Q: The target is a bacterial RNA polymerase sigma factor: MSQINDIALVAQVVAFKNTRAFDTLVKKYQSPIRRFFLHQTLGDTELSDDLAQETFIKAYTNLASFKNLSSFSTWLYRIAYNIFYDYIRSKKETSGLETWEIDAVYQTEQRQVGEHMDIYRGLSQLKEVERTCITLFFMEDLPIEKIAVITGMPAGTIKSHLSRGKTKLTTFLKQNGYDGKR

The starting binder is a nanobody, numbered sequentially along its chain: QVQLQESGGGLVQAGGSLKLSCTASGLNPFPSDLGWFRQIARKKREFVASISWDGETINYLDSVKGRFIISRDDAKNTLYLQMNSLKPEDTAVYYCAAKTHRWKGGETRYRFYWGQGTQVTVSS

The predicted pose of the binder on its target:
């Protein structure tokens, strides 16, 4: 039912410029997409909202190119994944000394790590690609074949990242007193 | 409310060592680049060292290279500066800084947070 509803809503947006149909898609997917980014950004709510907003803007502007080769949700996660890794690439390119604005003093805005969860401390031990795979597989309950479509990685590579990520999380939890509890 | 708090400053003789720490509260600053700056009396705040969010890019002011070591422990939300072979010209207030990221229109934008500073005094 929901895949058929997604296809119908996409058709309404593409054929009739029905923005209410797109708002329905946003309402359906905003929570899982925001949650995906919260796990990737380790609870940075403002950055996660930025990335989620960009995801839906890009989904809207490229909706006519959605070919139904995958479910809409898989297509949307692929956009989210690509935007996150565009951000990572841009961040690595701008880590140089010249990006420090020592003459600019910005006020500290109210920003809170959402739930102050130990999960973000554990996730911080993982490489970005390991965190992505762990999030999609264990937290979003996606099967490896959908993760392969989303990320463009072979299944063996995804399994390797899951194995390494799980080992790092287990080691972190042991070293920090979480043995057998979480 | 984000607060960066430095500790480990003090008085030390030339040639000595100190280790500064900076802890964050009210924010998990990942993914953040972290850095140390210092302000020598009557001068502008100057860069000392930085470490990227993934730990792979480290930069030092030329005059401290080989003597100072920056490191980070993200599990403890703590940034360190090990200062060896201290000289009187290293006397300054040392500030911890975080550079956090926003994403707007396909581009990274920055927000900066600063600590209150810790005094390091190196006597001759």
């Amino acid at each position: 039912m929901s895949q058929i509803n997604d296809i119908a809503l996409v058709a309404q947006v593409v054929a009739f410029k029905n923005t209410r149909a797109f708002d329905t898609l946003v309402k359906k997917y905003q929570s899982p997409i925001r949650r995906f980014f919260l796990h990737q950004t380790l609870g940075d709510t403002e950055l996660s909202d930025d990335l989620a907003q960009e995801t839906f803007i890009k989904a809207y502007t490229n909706l006519a190119s959605f070919k139904n080769l995958s479910s809409f949700s898989t297509w949307l996660y692929r956009i989210a994944y690509n935007i996150f890794y565009d951000y990572i690439r841009s961040k690595k390119e701008t880590s140089g000394l010249e990006t420090w604005e020592i003459d600019a003093v910005y006020q500290t805005e109210q920003r809170q790590v959402g739930e102050h969860m130990d999960i973000y401390r554990g996730l911080s031990q993982l490489k970005e690609v390991e965190r992505t795979c762990i999030t999609l597989f264990f937290m979003e309950d996606l099967p490896i074949e959908k993760i392969a479509v989303i990320t463009g990685m072979p299944a063996g590579t995804i399994k390797s990242h899951l194995s390494r990520g799980k080992t790092k999380l287990t080691t972190f939890l042991k070293q920090n007193g979480y043995d057998g509890k979480r | 409310q984000v607060q960066l708090q430095e500790s480990g400053g003090g008085l030390v003789q030339a040639g000595g060592s100190l280790k500064l720490s900076c802890t964050a509260s009210g924010l998990n600053p990942f993914p953040s680049d972290l850095g140390w700056f210092r302000q020598i009396a009557r001068k502008k705040r100057e860069f000392v060292a930085s470490i990227s969010w993934d730990g792979e890019t480290i930069n030092y002011l030329d005059s401290v290279k080989g003597r100072f070591i920056i490191s980070r422990d993200d599990a403890k939300n703590t940034l360190y500066l090990q200062m060896n072979s201290l000289k009187p010209e290293d006397t300054a207030v040392y500030y911890c800084a975080a550079k956090t990221h926003r994403w707007k229109g396909g581009e990274t934008r920055y927000r900066f947070y600063w600590g209150q500073g810790t005094q390091v005094t190196v006597s001759s």

Where do they meet?

A: The target offers an acidic helical patch around Glu46, Asp50 and Glu54, a helical surface bearing Tyr87, Ser90 and Lys91, and a loop containing Trp100. The nanobody reaches them with its three CDR loops and part of its framework. All structures and outcomes here are computed, and none has been confirmed by experiment.

Q: What does F112H, in CDR3, do?

A: It is predicted to be tolerated. Like phenylalanine, histidine lays a flat ring against the target's Trp100 and Glu101. It trades Tyr106 for Ala104 and hydrogen-bonds to the Glu101 backbone, with no net benefit. The starting design remains the running best.

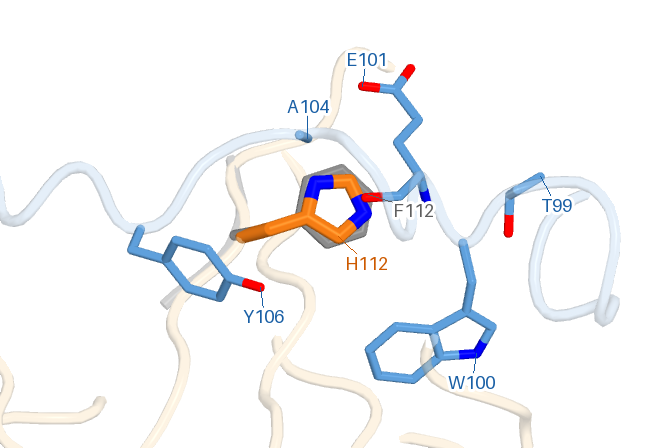
F112H near the target's Trp100, Glu101, Ala104 and Tyr106, with the old side chain gray, the new one orange and target residues blue. Dashes in these pictures mark polar contacts in a single prediction; the text counts only contacts that most of the models share.

Q: And P31R, in CDR1?

A: This design is less likely to bind, by the model, and is dropped. Proline rests against the target's Leu47, Tyr87 and Lys91, whereas the arginine variant has no reliable placement. A long, positive side chain may fit poorly beside Lys91, but no contacts are available to confirm that.

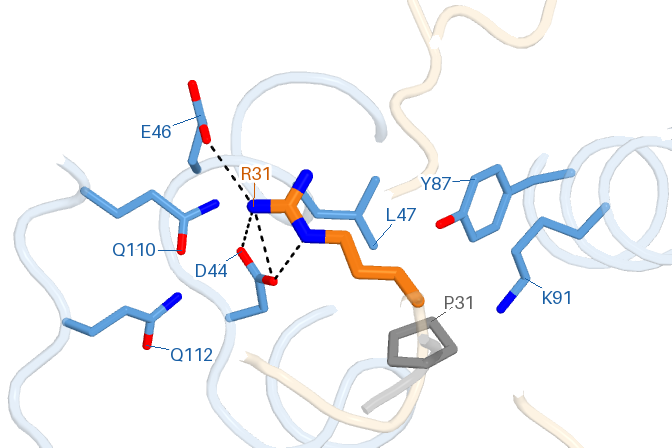
P31R with the target's Leu47, Tyr87 and Lys91.

Q: What about T108V, in CDR3?

A: The replacement is predicted to be advantageous and enters the running best. Threonine hydrogen-bonds to the target's Ser90. Valine, similar in size but without the hydroxyl, instead nestles against Tyr87, Ser90 and Lys91, suggesting that this spot favors nonpolar packing. The binder's Lys104 also gains a salt bridge to the target's Asp50.

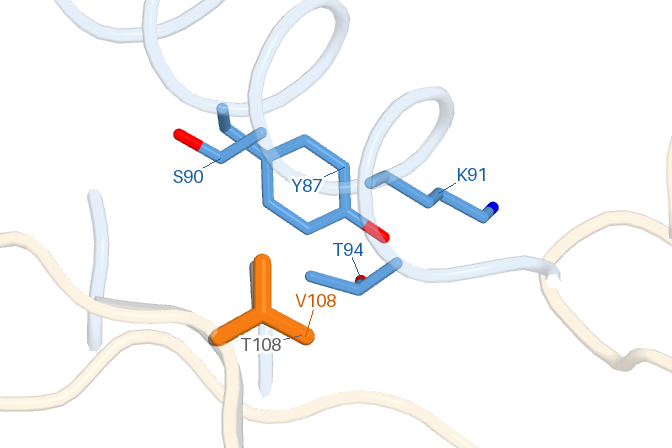
T108V with the target's Tyr87, Ser90 and Lys91.

Q: How does P31T+W103Y+F112H fare, spanning CDR1 and CDR3?

A: By the model, it is more likely to bind, and all three replacements carry forward. Proline 31 by now only grazes the target, while threonine meets Thr41 and hydrogen-bonds to Asp44. Tyrosine at 103 keeps tryptophan's backbone hydrogen bond to the target's Asp50 and its packing with Leu51, Glu54 and Tyr87, but gives up Asp86, Ser90 and a hydrogen bond to Glu54. The binder's Gly105 now bonds to Glu54 through its backbone, and His112 again bonds to the target's Glu101 backbone. F112H was neutral alone earlier, but this step cannot apportion the credit.

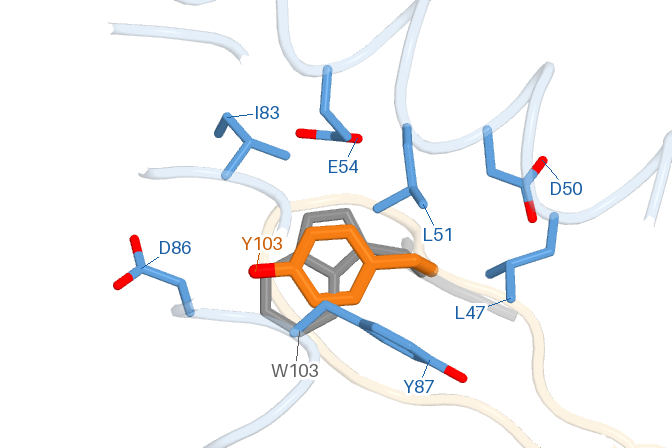
W103Y with the target's Asp50, Leu51, Glu54 and Tyr87.

Q: What comes of G26I+T31E+R102K, in the same two loops?

A: The combination is predicted to be damaging and is discarded. Isoleucine makes firmer contact than glycine with the target's Val113. Glutamate abandons threonine's partners, Thr41 and Asp44, for a hydrogen bond to Tyr87 and a salt bridge to Lys91. Lysine exchanges arginine's salt bridge to Asp50 for bridges to Glu46 and Glu109, but comes near the target's positive Arg111. That repulsion or the lost Asp44 bond could contribute, though neither is isolated.

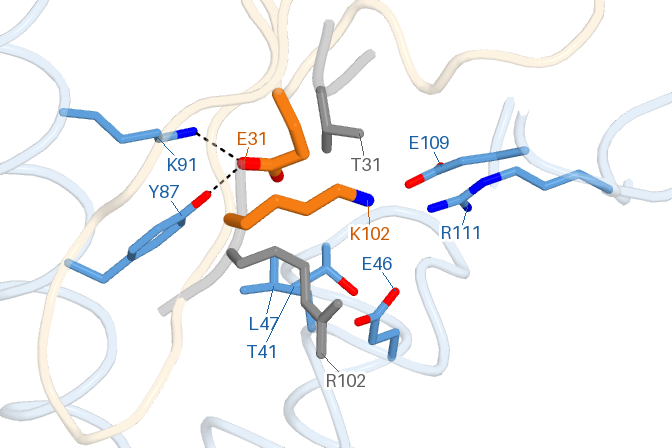
T31E and R102K with the target's Thr41, Glu46, Tyr87, Lys91, Glu109 and Arg111.

Q: What happens with K99T, in CDR3?

A: The model finds it tolerated, and the running best stands. Lysine hydrogen-bonds to the target's Thr99 and lies against Trp100. The shorter threonine loses that bond but keeps Trp100 and adds Leu97, which may compensate. The binder's His112 also lets go of the target's Glu101.

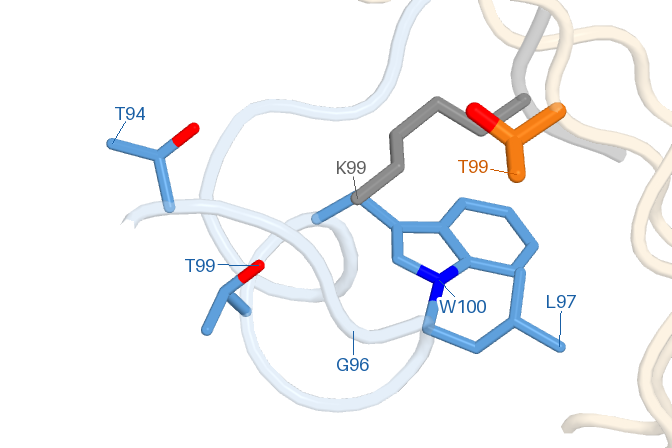
K99T with the target's Leu97, Thr99 and Trp100.

Q: And its neighbor, with A98V?

A: No real change is predicted, so alanine stays. Both residues merely brush the target's Trp100, so the extra nonpolar bulk apparently finds little to cover.

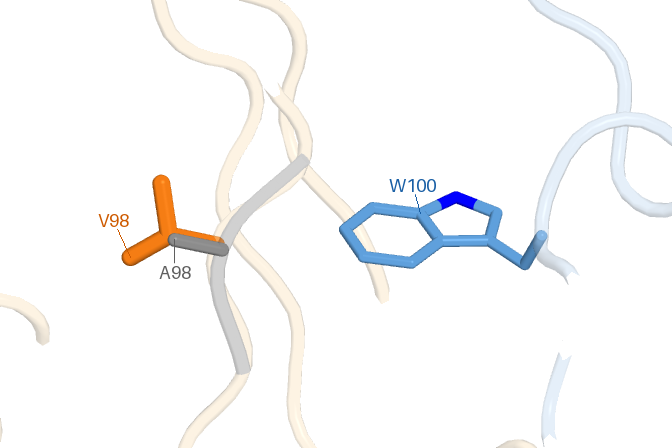
A98V with the target's Trp100.

Q: What does R102Y do in CDR3?

A: It is predicted to be tolerated, and is not adopted. Arginine lies along the target's Glu46 and forms a salt bridge with Asp50, while tyrosine only skims Tyr87. The binder's Asn28 and Phe30 also change partners, moving toward the target's Thr41. Although a positive charge suits this acidic patch, it seems dispensable here.

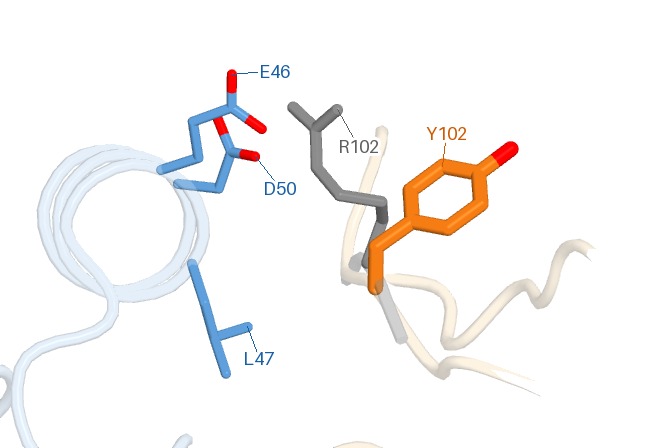
R102Y with the target's Glu46, Leu47 and Asp50.

Q: How about T57P, in CDR2?

A: The design is about as likely to bind, by the model, and the running best is unchanged. Threonine has only a glancing contact with the target's Ser95, and proline has no lasting partner. This peripheral position probably has little to lose.

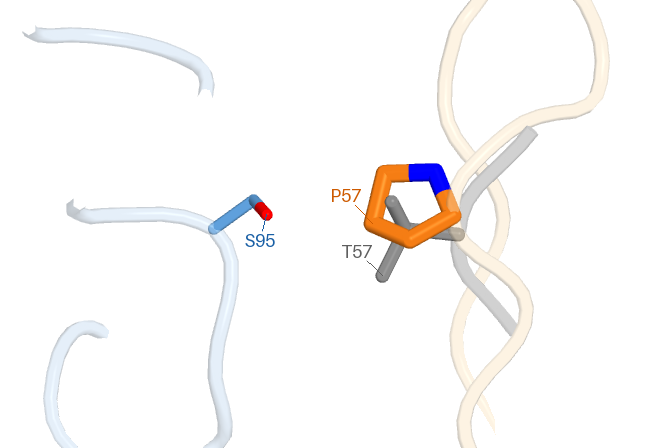
T57P with the target's Ser95.

Q: What follows from T100V+Y103W+H112F, all in CDR3?

A: Together they are predicted to be tolerated, and none is kept. The binder shifts on the target. Valine loses threonine's contact with the target's Arg111. Tryptophan reaches beyond tyrosine to Ile83 and Asp86 but lacks the backbone bond to Asp50. Phenylalanine stays on Trp100, leaving histidine's partner Glu101 for Asp103, Ala104 and Gln107. Either set of rings seems workable, although the shift blurs individual effects.

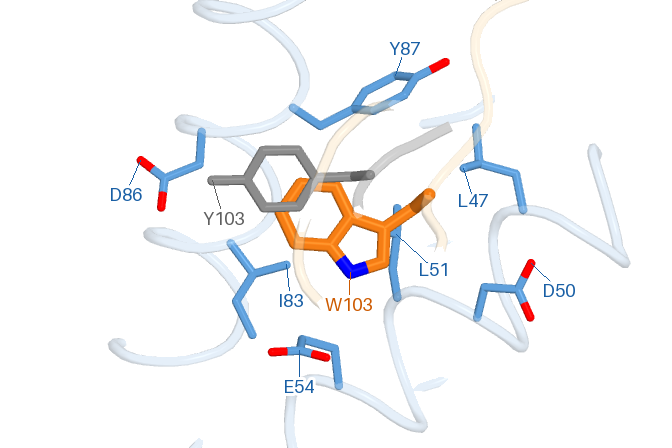
Y103W with the target's Asp50, Leu51, Glu54, Ile83, Asp86 and Tyr87, with the old binder laid onto the new pose.

Q: And Y103K, at one of those positions?

A: This replacement is predicted to be damaging, so tyrosine stays. Lysine still touches the target's Leu51 and Tyr87 and forms a salt bridge with Glu54, but loses the backbone bond to Asp50. The tryptophan variant also lacked that bond without a penalty, so the likelier cause is the missing ring: a thin, flexible chain covers this surface less well.

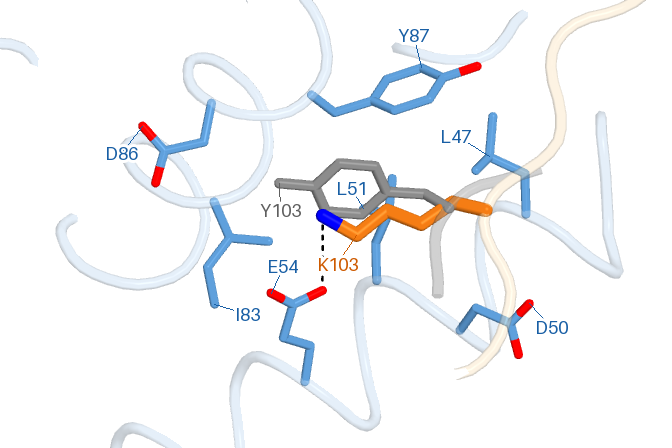
Y103K with the target's Asp50, Leu51, Glu54 and Tyr87.

Q: What about K104R, next along CDR3?

A: The predicted effect is neutral, and lysine is retained. Its salt bridge to the target's Asp50 gives way to arginine's faint contacts with Asp50, Gln53 and Glu54. The binder's Arg102 settles more closely against Asp50, perhaps making up the difference.

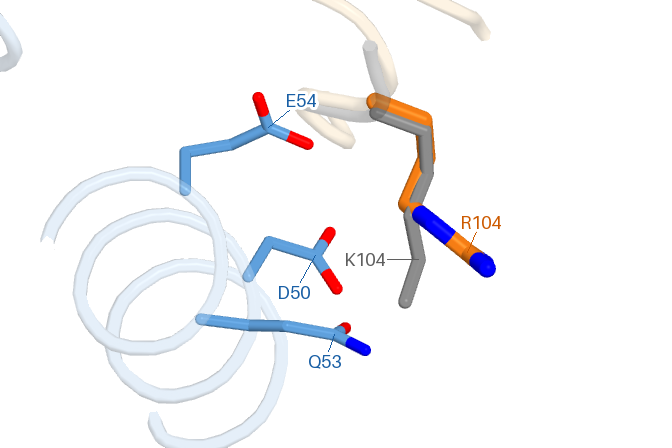
K104R with the target's Asp50, Gln53 and Glu54.

Q: How does S50F fare, in CDR2?

A: The model treats it as tolerated, leaving the running best as it is. Serine and phenylalanine both sit against the target's Trp100. The ring finds no new partner, perhaps because other binder residues already surround that tryptophan.

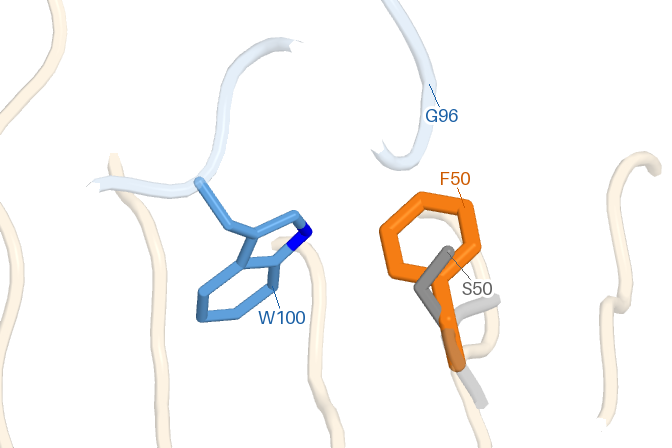
S50F with the target's Gly96 and Trp100.

Q: What does H101P do in CDR3?

A: It makes the design more likely to bind, by the model, and joins the running best. Proline lies against the target's Tyr87 and Lys91 just as histidine does, so its own contacts do not explain the gain. Elsewhere, the binder's Asp33 gains a salt bridge to the target's Lys91 and a hydrogen bond to Ser95, and the binder's Trp53 meets the target's Lys92. Proline may steady the loop or leave room for these interactions.

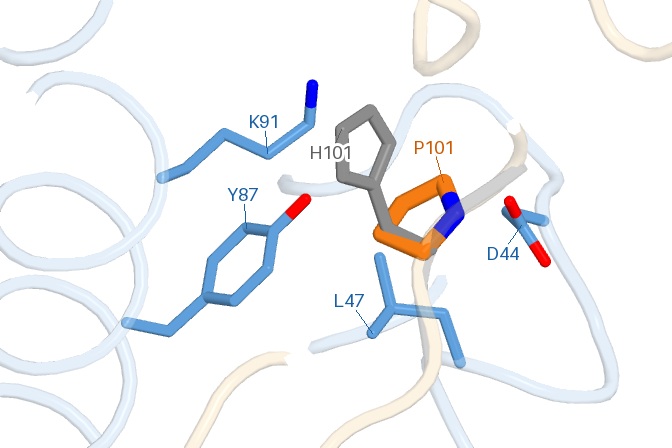
H101P with the target's Tyr87 and Lys91.

Q: And L27V+D33N+R102Q, across CDR1 and CDR3?

A: The set is predicted to be damaging and is not kept. Valine swaps leucine's faint contact with the target's Val113 for one with His116. Asparagine loses aspartate's links to Lys91 and Ser95 and rests on Trp100. Glutamine gives up arginine's salt bridges to Glu46 and Asp50. Since an uncharged residue at 102 was tolerated earlier, losing Asp33 is a plausible cause, but it is not tested alone.

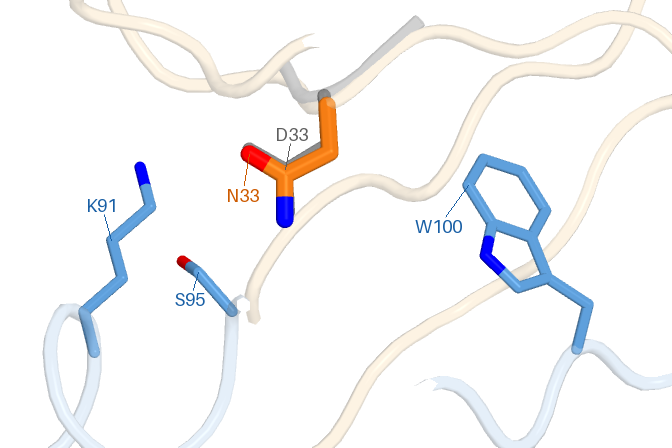
D33N with the target's Lys91, Ser95 and Trp100.

Q: Which design is best overall?

A: The one carrying P31T+H101P+W103Y+T108V+F112H. It has a confidently modelled interface and is far more likely to bind than the start, by the model.

Its sequence is: QVQLQESGGGLVQAGGSLKLSCTASGLNPFTSDLGWFRQIARKKREFVASISWDGETINYLDSVKGRFIISRDDAKNTLYLQMNSLKPEDTAVYYCAAKTPRYKGGEVRYRHYWGQGTQVTVSS

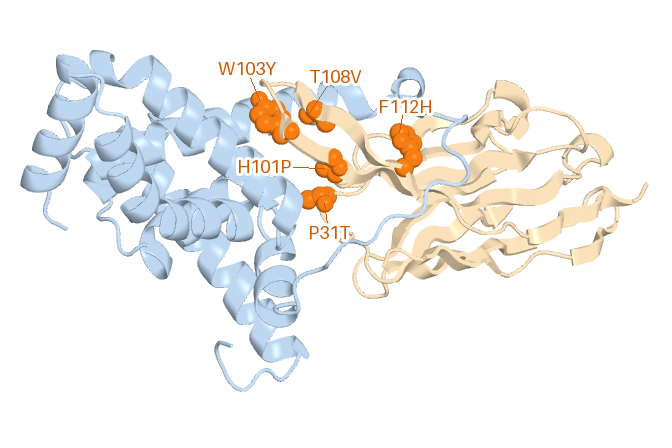
The whole final complex, with the target pale blue, the binder pale orange and side chains that differ from the start as orange spheres.

Q: What does this target want from a binder?

A: The predictions favor compact, nonpolar side chains against the target's Tyr87 and Lys91, with valine at binder position 108 and proline at 101 the best-supported choices. They favor an aromatic ring at 103, over the target's Leu51, Glu54 and Tyr87. The target's Trp100 is met by the binder's Phe37, Lys99 and either ring tried at 112, while the binder's Tyr110 hydrogen-bonds to the target's Thr94.

With less certainty, they favor a small hydrogen-bonding residue at 31 for the target's Asp44, and an acid at 33 for its Lys91. Arginine at 102 complements the acidic patch but appears replaceable. The predictions argue against arginine at 31 and lysine at 103, and show no reward for extra bulk at 50 or 98. A new salt bridge alone is no sign of progress here, especially when it costs an aromatic ring.